Designing an antibody against a bacterial YbhB/YbcL protein

How does an antibody cover a surface where greasy side chains lie among charges and exposed backbone? This site on a bacterial YbhB/YbcL family Raf kinase inhibitor-like protein is mostly loops, mixing tryptophan, proline and valine with aspartate and lysine. Burying the nonpolar groups is favorable, but polar groups stripped of water need new partners. Nothing here has been made or assayed, and both structures and binding effects are predictions.

Target sequence: MTISSPAFQHNQSIPPKYTCDGANINPPLTISDVPEDGKSLVLIHDDPDAPVGLWIHWLLWNIDPKTTEIPENSIPKGAVEGTTSWKRTGYGGPCPPDGQHRYFFKLYTLDTKLDLPASTEKDELETAMKDSILAKAELIGLYKRR

Starting antibody Fv: VH: QVQLQESGPGLVKPSETLSLTCTVSGFSLSFHFDHWVRQAPGKGLEWLGVIFGPGITDYNTPFTSRLTISVDTSKNQFSLKLSSVTAADTAVYYCARSMSETGFHWGQGTLVTVSS VL: EIVLTQSPDFQSVTPKEKVTITCRASQSVGRYLHWYQQKPDQSPKLLIKHATELLSGIPSRFSGSGSGTDFTLTINSLEAEDAATYYCQQLDRLPSTFGQGTKLEIK

A model of the two together, with the target as the first chain:
């Protein structure tokens, strides 16, 4: 299983369009080689380099396992957006207060769908996933403010 | 370089509101994590709360009913208001900005005494 | 809330000795634990971030180890200037919390 983006390469800079310095919309994402027995996908976008611990930028679950593309500024059909470290649902782009940070797009294939409300945060989501993960992939983008 | 400086009254009467301002030089306050921490005389450090983003706040549990943190981006300032103070609120108050590469960048601290 | 418990509360130490200070978290904080030094009438000074990362300008006699719930600050050859109070802080979850502090004095 792989996750990539037509907008930036793994370990390369995220265009400002997808950050707080631009339109602040999710980048386009490409997904391939999802396990055939997968029932749903989970996407977690986070920053481990934030000055206040792991910063959650985007939470999605119940993504259709046949999804191959997530267009920019869009939510996959049937997916639920959870509550991020910004205290709201939805994508919040890279916005490092200083330095260059690593921004992870972590993709998981689950053997089940999840029955969780949009108020769900990362810890509860991860607990619900714990014994259902079939595969994991990641894409890393870099961003530094100008 | 980021520099933080606390200002406000050093003496506050019991039951009144403690009010402090932190002036930040060298940066805009947009998209930063700005904190208040206090230290009672001879005691340890106590985190009070943070303000970040468009004014999102998070307060330490004992203070949720008495504490307000706010920001004035036009003045590069963020502020603390602690209502209904008692002698137990006597402390050195620090403002701080958390930085990804250097951790908390602290102000010099200001002593606030609560006394009748 | 994550409680951080330091040990010892106080230690009287001889110069050039090795000093070990521990910090235990009530639940895992990963590596999001920081160590501070505070001298009288001064602001806290960050020594080590993310459990093990020594900040630029901090003497190499200081080191940190651990992850999850158990963390250690080590001073390999104590100098007189290291007499201070030391705090651990977790910044994995809000509210952020500090340990109660460890005071080191010179014998």
């Amino acid at each position: 299983m792989t996750i990539s983006s037509p907008a930036f390469q793994h370990n390369q800079s995220i265009p400002p369009k997808y950050t707080c310095d631009g339109a602040n919309i999710n980048p386009p994402l490409t997904i391939s080689d999802v396990p055939e027995d997968g029932k749903s996908l989970v996407l977690i976008h986070d920053d481990p380099d934030a000055p206040v611990g792991l910063w959650i930028h985007w939470l999605l679950w119940n993504i259709d396992p046949k999804t191959t593309e997530i267009p920019e500024n869009s939510i996959p059909k049937g997916a639920v957006e959870g509550t991020t470290s910004w205290k709201r649902t939805g994508y919040g782009g890279p916005c490092p207060p200083d330095g260059q940070h690593r921004y992870f797009f972590k993709l998981y294939t689950l053997d089940t769908k999840l029955d969780l409300p949009a108020s769900t945060e990362k810890d509860e989501l991860e607990t619900a996933m714990k014994d259902s993960i079939l595969a994991k992939a990641e894409l890393i983008g870099l961003y530094k403010r100008r | 370089q980021v520099q933080l400086q606390e200002s406000g009254p050093g003496l506050v009467k019991p039951s009144e509101t403690l009010s402090l301002t932190c002036t930040v030089s060298g940066f805009s306050l947009s998209f930063h994590f700005d904190h208040w921490v206090r230290q009672a005389p001879g005691k340890g450090l106590e985190w009070l709360g943070v303000i970040f983003g468009p004014g999102i706040t998070d307060y330490n549990t004992p203070f949720t009913s008495r504490l307000t943190i706010s920001v004035d981006t036009s003045k590069n300032q963020f502020s603390l208001k602690l209502s209904s103070v008692t002698a137990a609120d006597t402390a050195v108050y620090y403002c701080a900005r958390s930085m990804s590469e250097t951790g908390f960048h602290w102000g010099q601290g200001t002593l606030v005494t609560v006394s009748s | 809330e994550i409680v951080l418990t330091q040990s010892p509360d106080f230690q009287s130490v001889t110069p050039k000795e090795k000093v070990t200070i521990t910090c235990r978290a009530s639940q895992s904080v990963g590596r999001y634990l920081h160590w501070y030094q505070q001298k009288p009438d001064q602001s806290p000074k960050l020594l080590i971030k993310h459990a093990t990362e020594l900040l630029s300008g901090i003497p190499s006699r200081f080191s940190g180890s651990g992850s999850g719930t158990d963390f250690t600050l080590t001073i390999n050859s104590l100098e007189a200037e290291d007499a201070a109070t030391y705090y651990c802080q977790q910044l994995d979850r809000l509210p952020s919390t500090f340990g109660q502090g460890t005071k080191l004095e010179i014998k």

H: and L: mark the antibody's heavy and light chains, and target residues have no prefix. Numbering is sequential along each chain. At the start, the first two heavy-chain loops surround W55 and W86, CDR-H3 meets D98, and the light chain reaches V52, G53 and D123.

1. What do H:M99G and L:S96H do to the starting design? They rank it far lower, and both are dropped. H:M99 in CDR-H3 originally rests against D98, while L:S96 in CDR-L3 has no lasting contact. The variant cannot be placed reliably on the target. Glycine may loosen the loop, but the two effects cannot be separated.

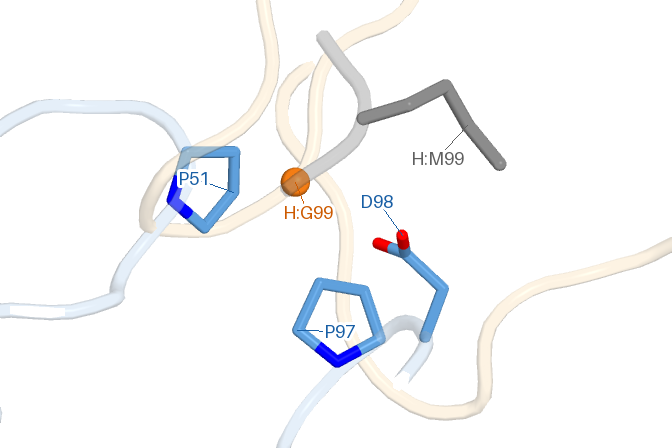
H:M99G is overlaid on the earlier pose near P51, P97 and D98, with the old side chain gray, the new orange and target residues blue. In every panel, a dashed line is a polar contact in that particular model; some don't hold up in repeat predictions, and the text doesn't count them.

2. How do H:F52V and H:M99V fare? The pair is predicted to weaken binding greatly and is set aside. In CDR-H2, H:V52 still touches W55 but loses the phenylalanine's contact with W86. H:V99 stays against D98, while neighboring H:S100 no longer nestles against H101. Poorer coverage of the tryptophans is one plausible cost.

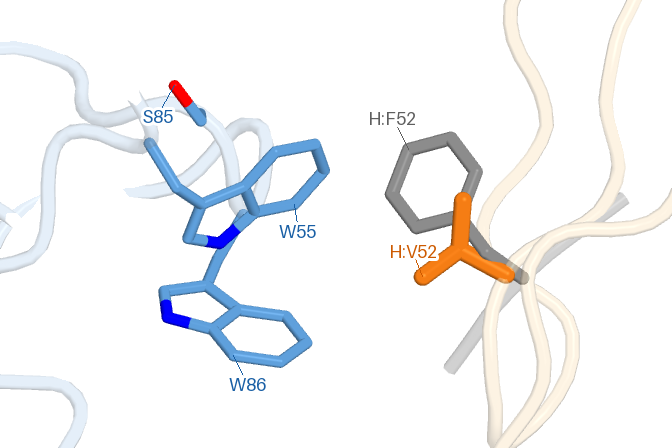
H:F52V is shown with W55, S85 and W86.

3. What follows from H:F31M with L:D92K? The variant ranks far lower, so the starting design stays. H:F31 in CDR-H1 lies against W86 and C95, and L:D92 only grazes V52. With no dependable pose afterward, it is unclear whether the lost ring or the reversed charge matters more.

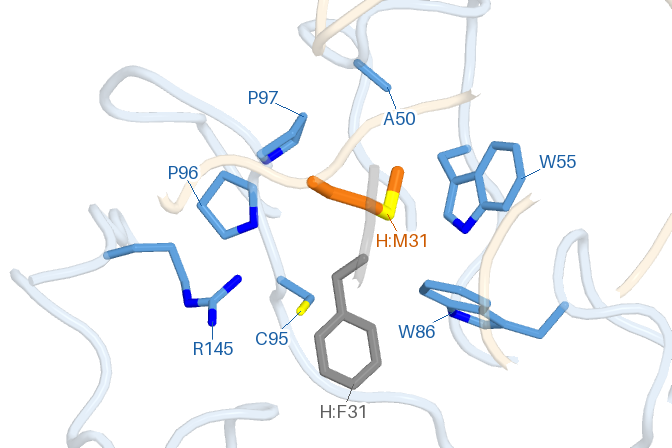
H:F31M is overlaid on the earlier pose near W55, W86, C95 and P97.

4. Do H:H32M and H:I56Q change the ranking? Hardly, and neither is kept. Methionine takes over the histidine's contact with P97. H:Q56 trades nonpolar contact with W86 and K87 for a hydrogen bond to the W86 backbone, and H:E101 gains contact with G99. These changes may roughly cancel.

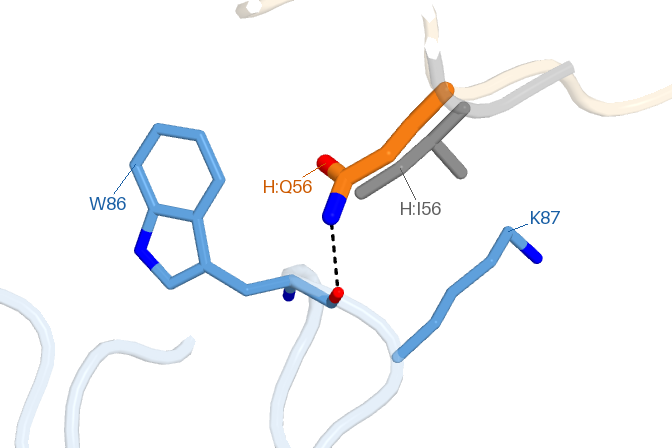
H:I56Q is shown with W86 and K87.

5. What happens with H:H35R and L:Y32V? Predicted binding weakens sharply, and the pair is discarded. Beforehand, H:H35 just brushes V52, while L:Y32 in CDR-L1 lies on G53 and hydrogen-bonds to the P48 backbone. The variant's placement is uncertain, but valine has no hydroxyl for that bond, and arginine may be hard to accommodate beside V52.

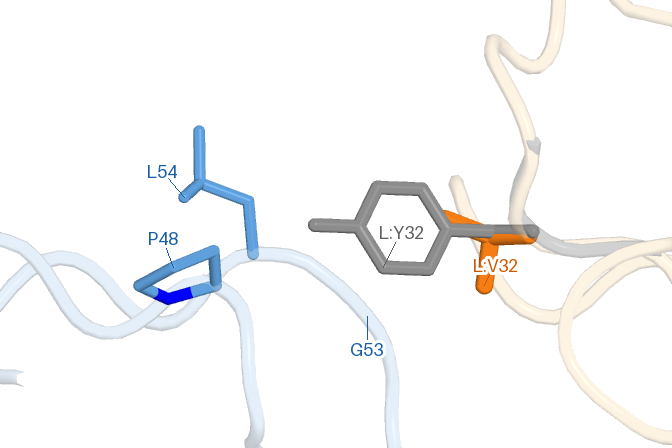
L:Y32V is overlaid on the earlier pose near P48, G53 and L54.

6. Where do L:L91I and L:L94F, both in CDR-L3, leave the design? It ranks higher and becomes the best design so far. L:I91 preserves the leucine's contact with V52 and its backbone hydrogen bond to G53. L:F94 now reaches V52, whereas L:L94 has no stable partner. Fuller burial of this valine probably helps, though neither substitution is tested alone.

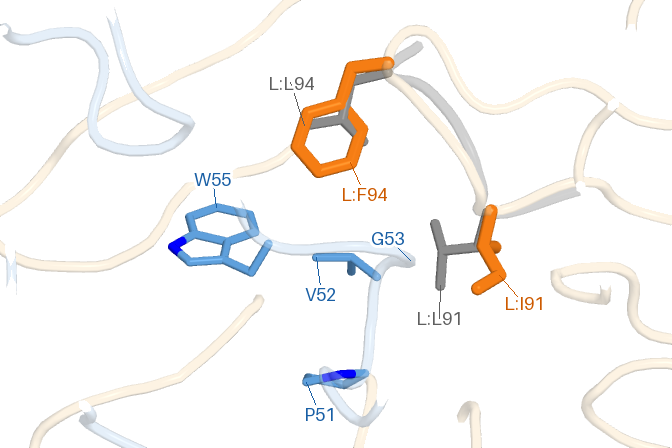
L:L91I and L:L94F are shown with P51, V52, G53 and W55.

7. What is the effect of H:D58Y with H:F104V? They are predicted to strengthen binding greatly, and both carry forward. In CDR-H2, a salt bridge to K87 gives way to a tyrosine that lies against W55 and K87 and hydrogen-bonds to the S85 backbone. H:I56 shifts from K87 to W55, H:F33 reaches P97, and H:S100 adds a bond to the D98 backbone, although L:I91 loses its bond to G53. A ring that buries surface while satisfying its hydroxyl may outweigh an exposed ion pair. Neither H:F104 nor H:V104 steadily touches the target, so any contribution there is presumably indirect.

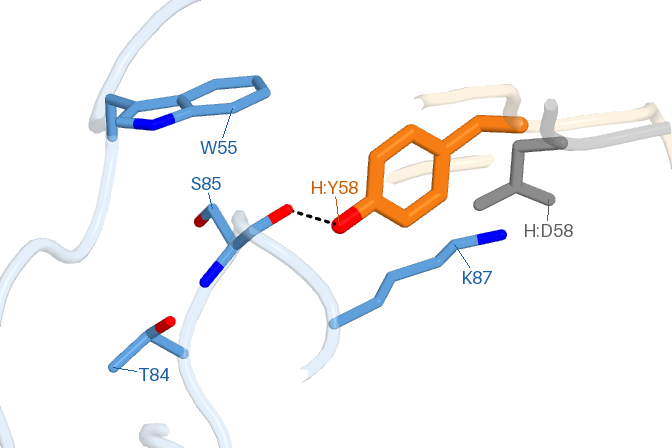
H:D58Y is shown with W55, T84, S85 and K87.

8. What if H:Y58D and L:I91L restore two starting residues? The result ranks lower than the best design so far, which stands. The K87 salt bridge and G53 backbone bond return, but the tyrosine's contacts with W55 and S85 vanish, as do the previous round's gains elsewhere. Because H:V104 remains, this supports a role for H:Y58 without isolating it.

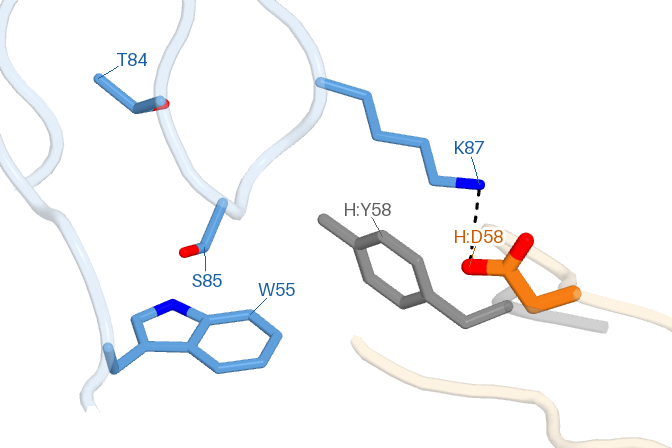
H:Y58D is shown with W55, T84, S85 and K87.

9. How does H:I56F combine with L:Y32V? The combination ranks far lower and is dropped. H:F56 keeps W86 but loses W55, as H:Y58 also parts from W55. L:V32 retains only G53, giving up L54 and both the contact and the hydrogen bond with P48. Together with round 5, this suggests that the light-chain tyrosine matters, although each round includes another substitution.

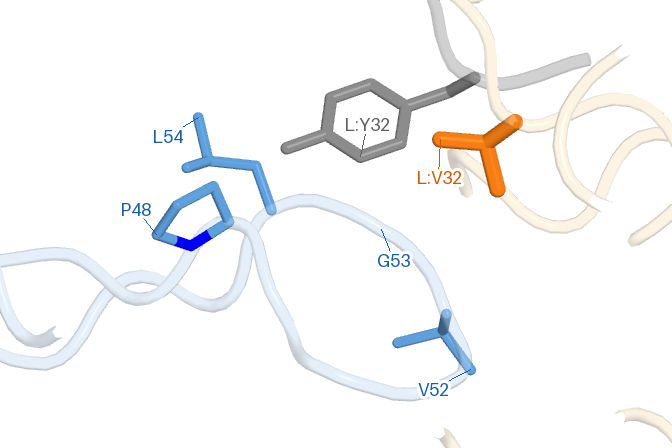
L:Y32V is shown with P48, V52, G53 and L54.

10. What comes of H:F52Y and H:G53I? Predicted binding is about the same, and neither is adopted. H:Y52 keeps W86, exchanges W55 for P97 and hydrogen-bonds to the C95 backbone. H:I53 skims W86, where glycine has no regular contact. Meanwhile H:E101 leaves D98 and G99, shedding a backbone bond but also a likely repulsion.

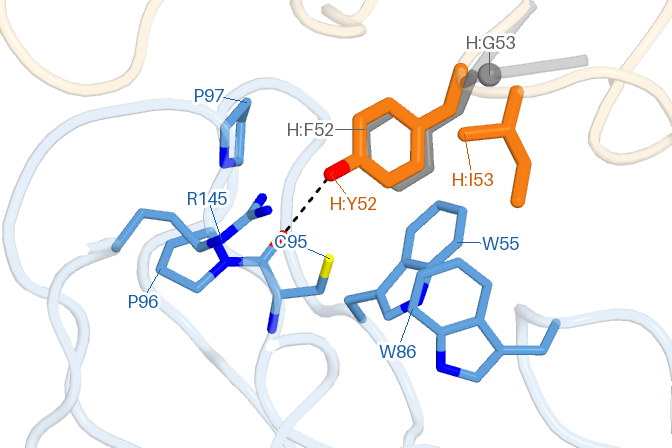
H:F52Y and H:G53I are shown with W55, W86, C95 and P97.

11. How does the design respond to H:H35M and H:E101K? It ranks far lower, and both are rejected. H:M35 loses the histidine's faint contact with V52. H:K101 keeps the backbone bond to D98 and removes the like-charge pairing, but no longer touches G99. Elsewhere, H:I56 and H:Y58 lose W55 and H:F33 loses P97, which may outweigh any electrostatic relief and new contacts with W86 and K87.

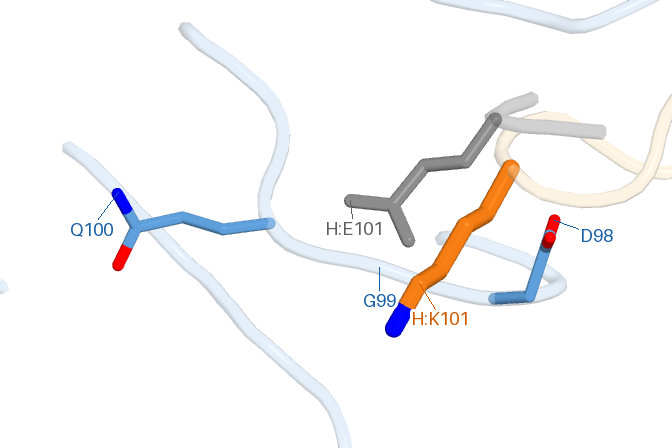
H:E101K is shown with D98, G99 and Q100.

12. What do L:R93K and L:S96H bring? The ranking barely moves, and the best design so far is retained. Lysine preserves the arginine's salt bridge with D123. Unlike the serine, L:H96 touches V52 and hydrogen-bonds to its backbone, with no evident net benefit. Its tolerance here points toward H:M99G as the problem in round 1, though the surrounding design differs.

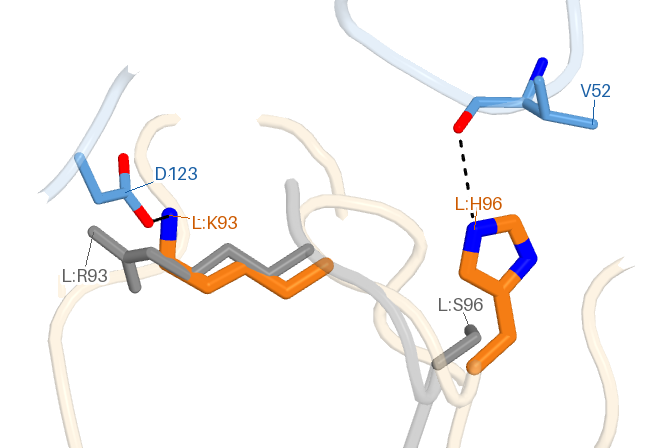
L:R93K and L:S96H are shown with V52 and D123.

13. How does H:F52Y fare alongside H:I56V? Predicted binding is essentially unchanged, and the pair is not carried forward. Tyrosine again keeps W86, loses W55 and bonds to the C95 backbone. The smaller H:V56 still touches both tryptophans and adds K87, so both positions appear to accept close chemical relatives.

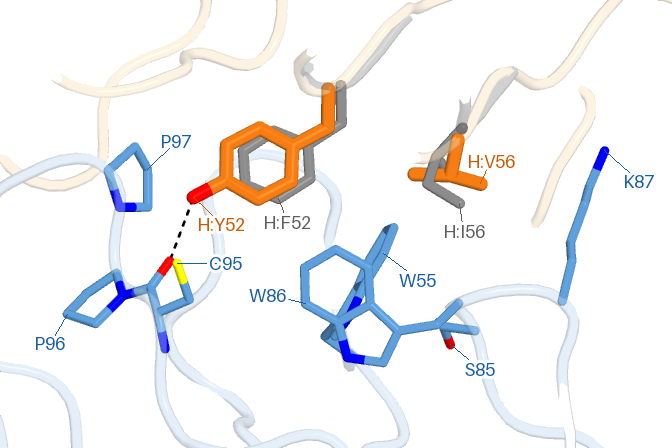
H:F52Y and H:I56V are shown with W55, W86, K87 and C95.

14. What results from H:S98T with L:I91L? A large weakening of binding is predicted, so neither stays. H:T98 presses on P51 and V52, which serine only grazes. L:L91 keeps V52 and swaps close contact with G53 for a backbone bond. However, H:F33 loses P97, H:I56 loses W55, and H:T57 loses its backbone bond to K87. Small changes in shape may be shifting the heavy chain on the target.

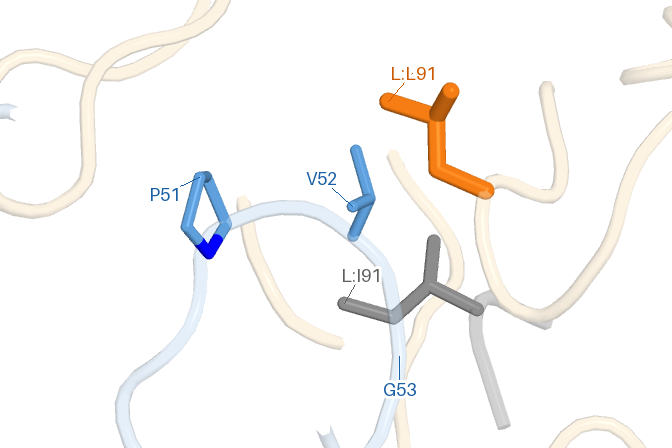
L:I91L is shown with P51, V52 and G53.

15. Where does a variant with L:R31E and L:F94Y rank? Far lower, leaving the best design so far in place. L:R31 in CDR-L1 forms a salt bridge with D49 and bonds to the P48 backbone, despite lying near R102. Glutamate holds neither, perhaps because D49 repels it. L:Y94 only brushes V52 and W55, whereas phenylalanine sits against V52, so a hydroxyl may suit this nonpolar spot poorly. H:I56 and H:Y58 also lose W55.

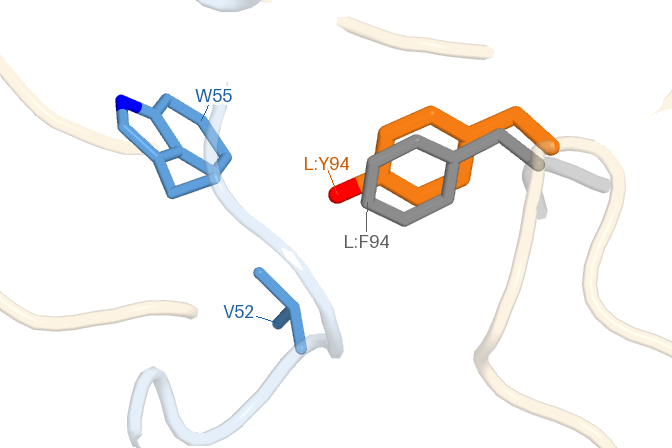
L:F94Y is shown with V52 and W55.

16. What do H:F33D and L:F94I do? They are predicted to weaken binding greatly and are discarded. H:F33 in CDR-H1 sits among P51, V52, W55 and P97, and L:F94 also covers V52. No trustworthy pose emerges for the variant. Burying a carboxylate in this nonpolar cluster is probably costly, though losing the light-chain ring may contribute.

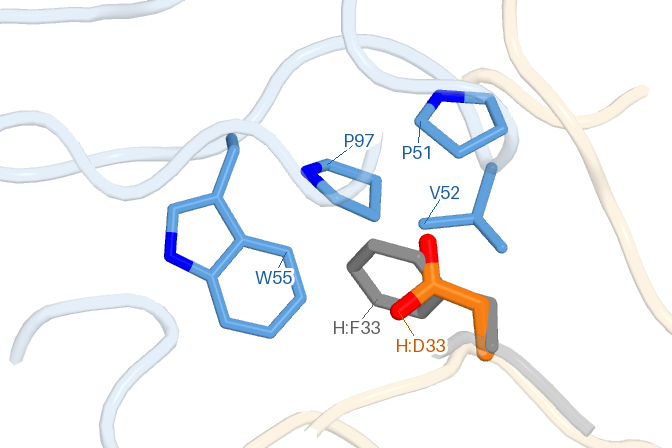
H:F33D is overlaid on the earlier pose near P51, V52, W55 and P97.

The best design overall comes from round 7 and carries H:D58Y, H:F104V, L:L91I and L:L94F. It ranks far higher than the start, and its interface is predicted with confidence.

Final sequence: VH: QVQLQESGPGLVKPSETLSLTCTVSGFSLSFHFDHWVRQAPGKGLEWLGVIFGPGITYYNTPFTSRLTISVDTSKNQFSLKLSSVTAADTAVYYCARSMSETGVHWGQGTLVTVSS VL: EIVLTQSPDFQSVTPKEKVTITCRASQSVGRYLHWYQQKPDQSPKLLIKHATELLSGIPSRFSGSGSGTDFTLTINSLEAEDAATYYCQQIDRFPSTFGQGTKLEIK

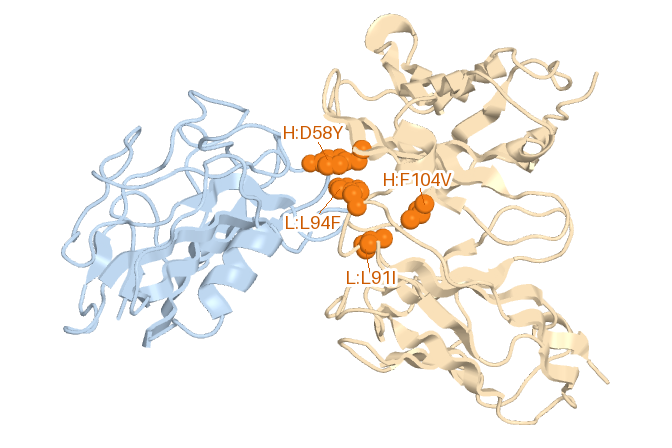
The final complex shows the target in pale blue, the binder in pale orange and the side chains that differ from the start as orange spheres.

What does this target want from a binder? The predictions favor nonpolar cover over P51, V52, W55 and W86: phenylalanine at H:33 and L:94, phenylalanine or tyrosine at H:52, isoleucine or valine at H:56, and isoleucine at L:91. Tyrosines at H:58 and L:32 combine such cover with hydrogen bonds to the target backbone. Around this core, the favored design pairs L:R31 with D49, a positive side chain at L:93 with D123, and H:M99, H:S100 and H:E101 with the D98 loop.

Because substitutions come in pairs, advice on any single position is an inference. The predictions argue against removing the rings at H:31, H:33, H:52, H:58, L:32 or L:94, shortening H:M99, replacing H:H35, or reversing the charges at L:31, L:92 or H:101. They also disfavor even conservative pairs that pull several heavy-chain residues away from W55 and its neighbors.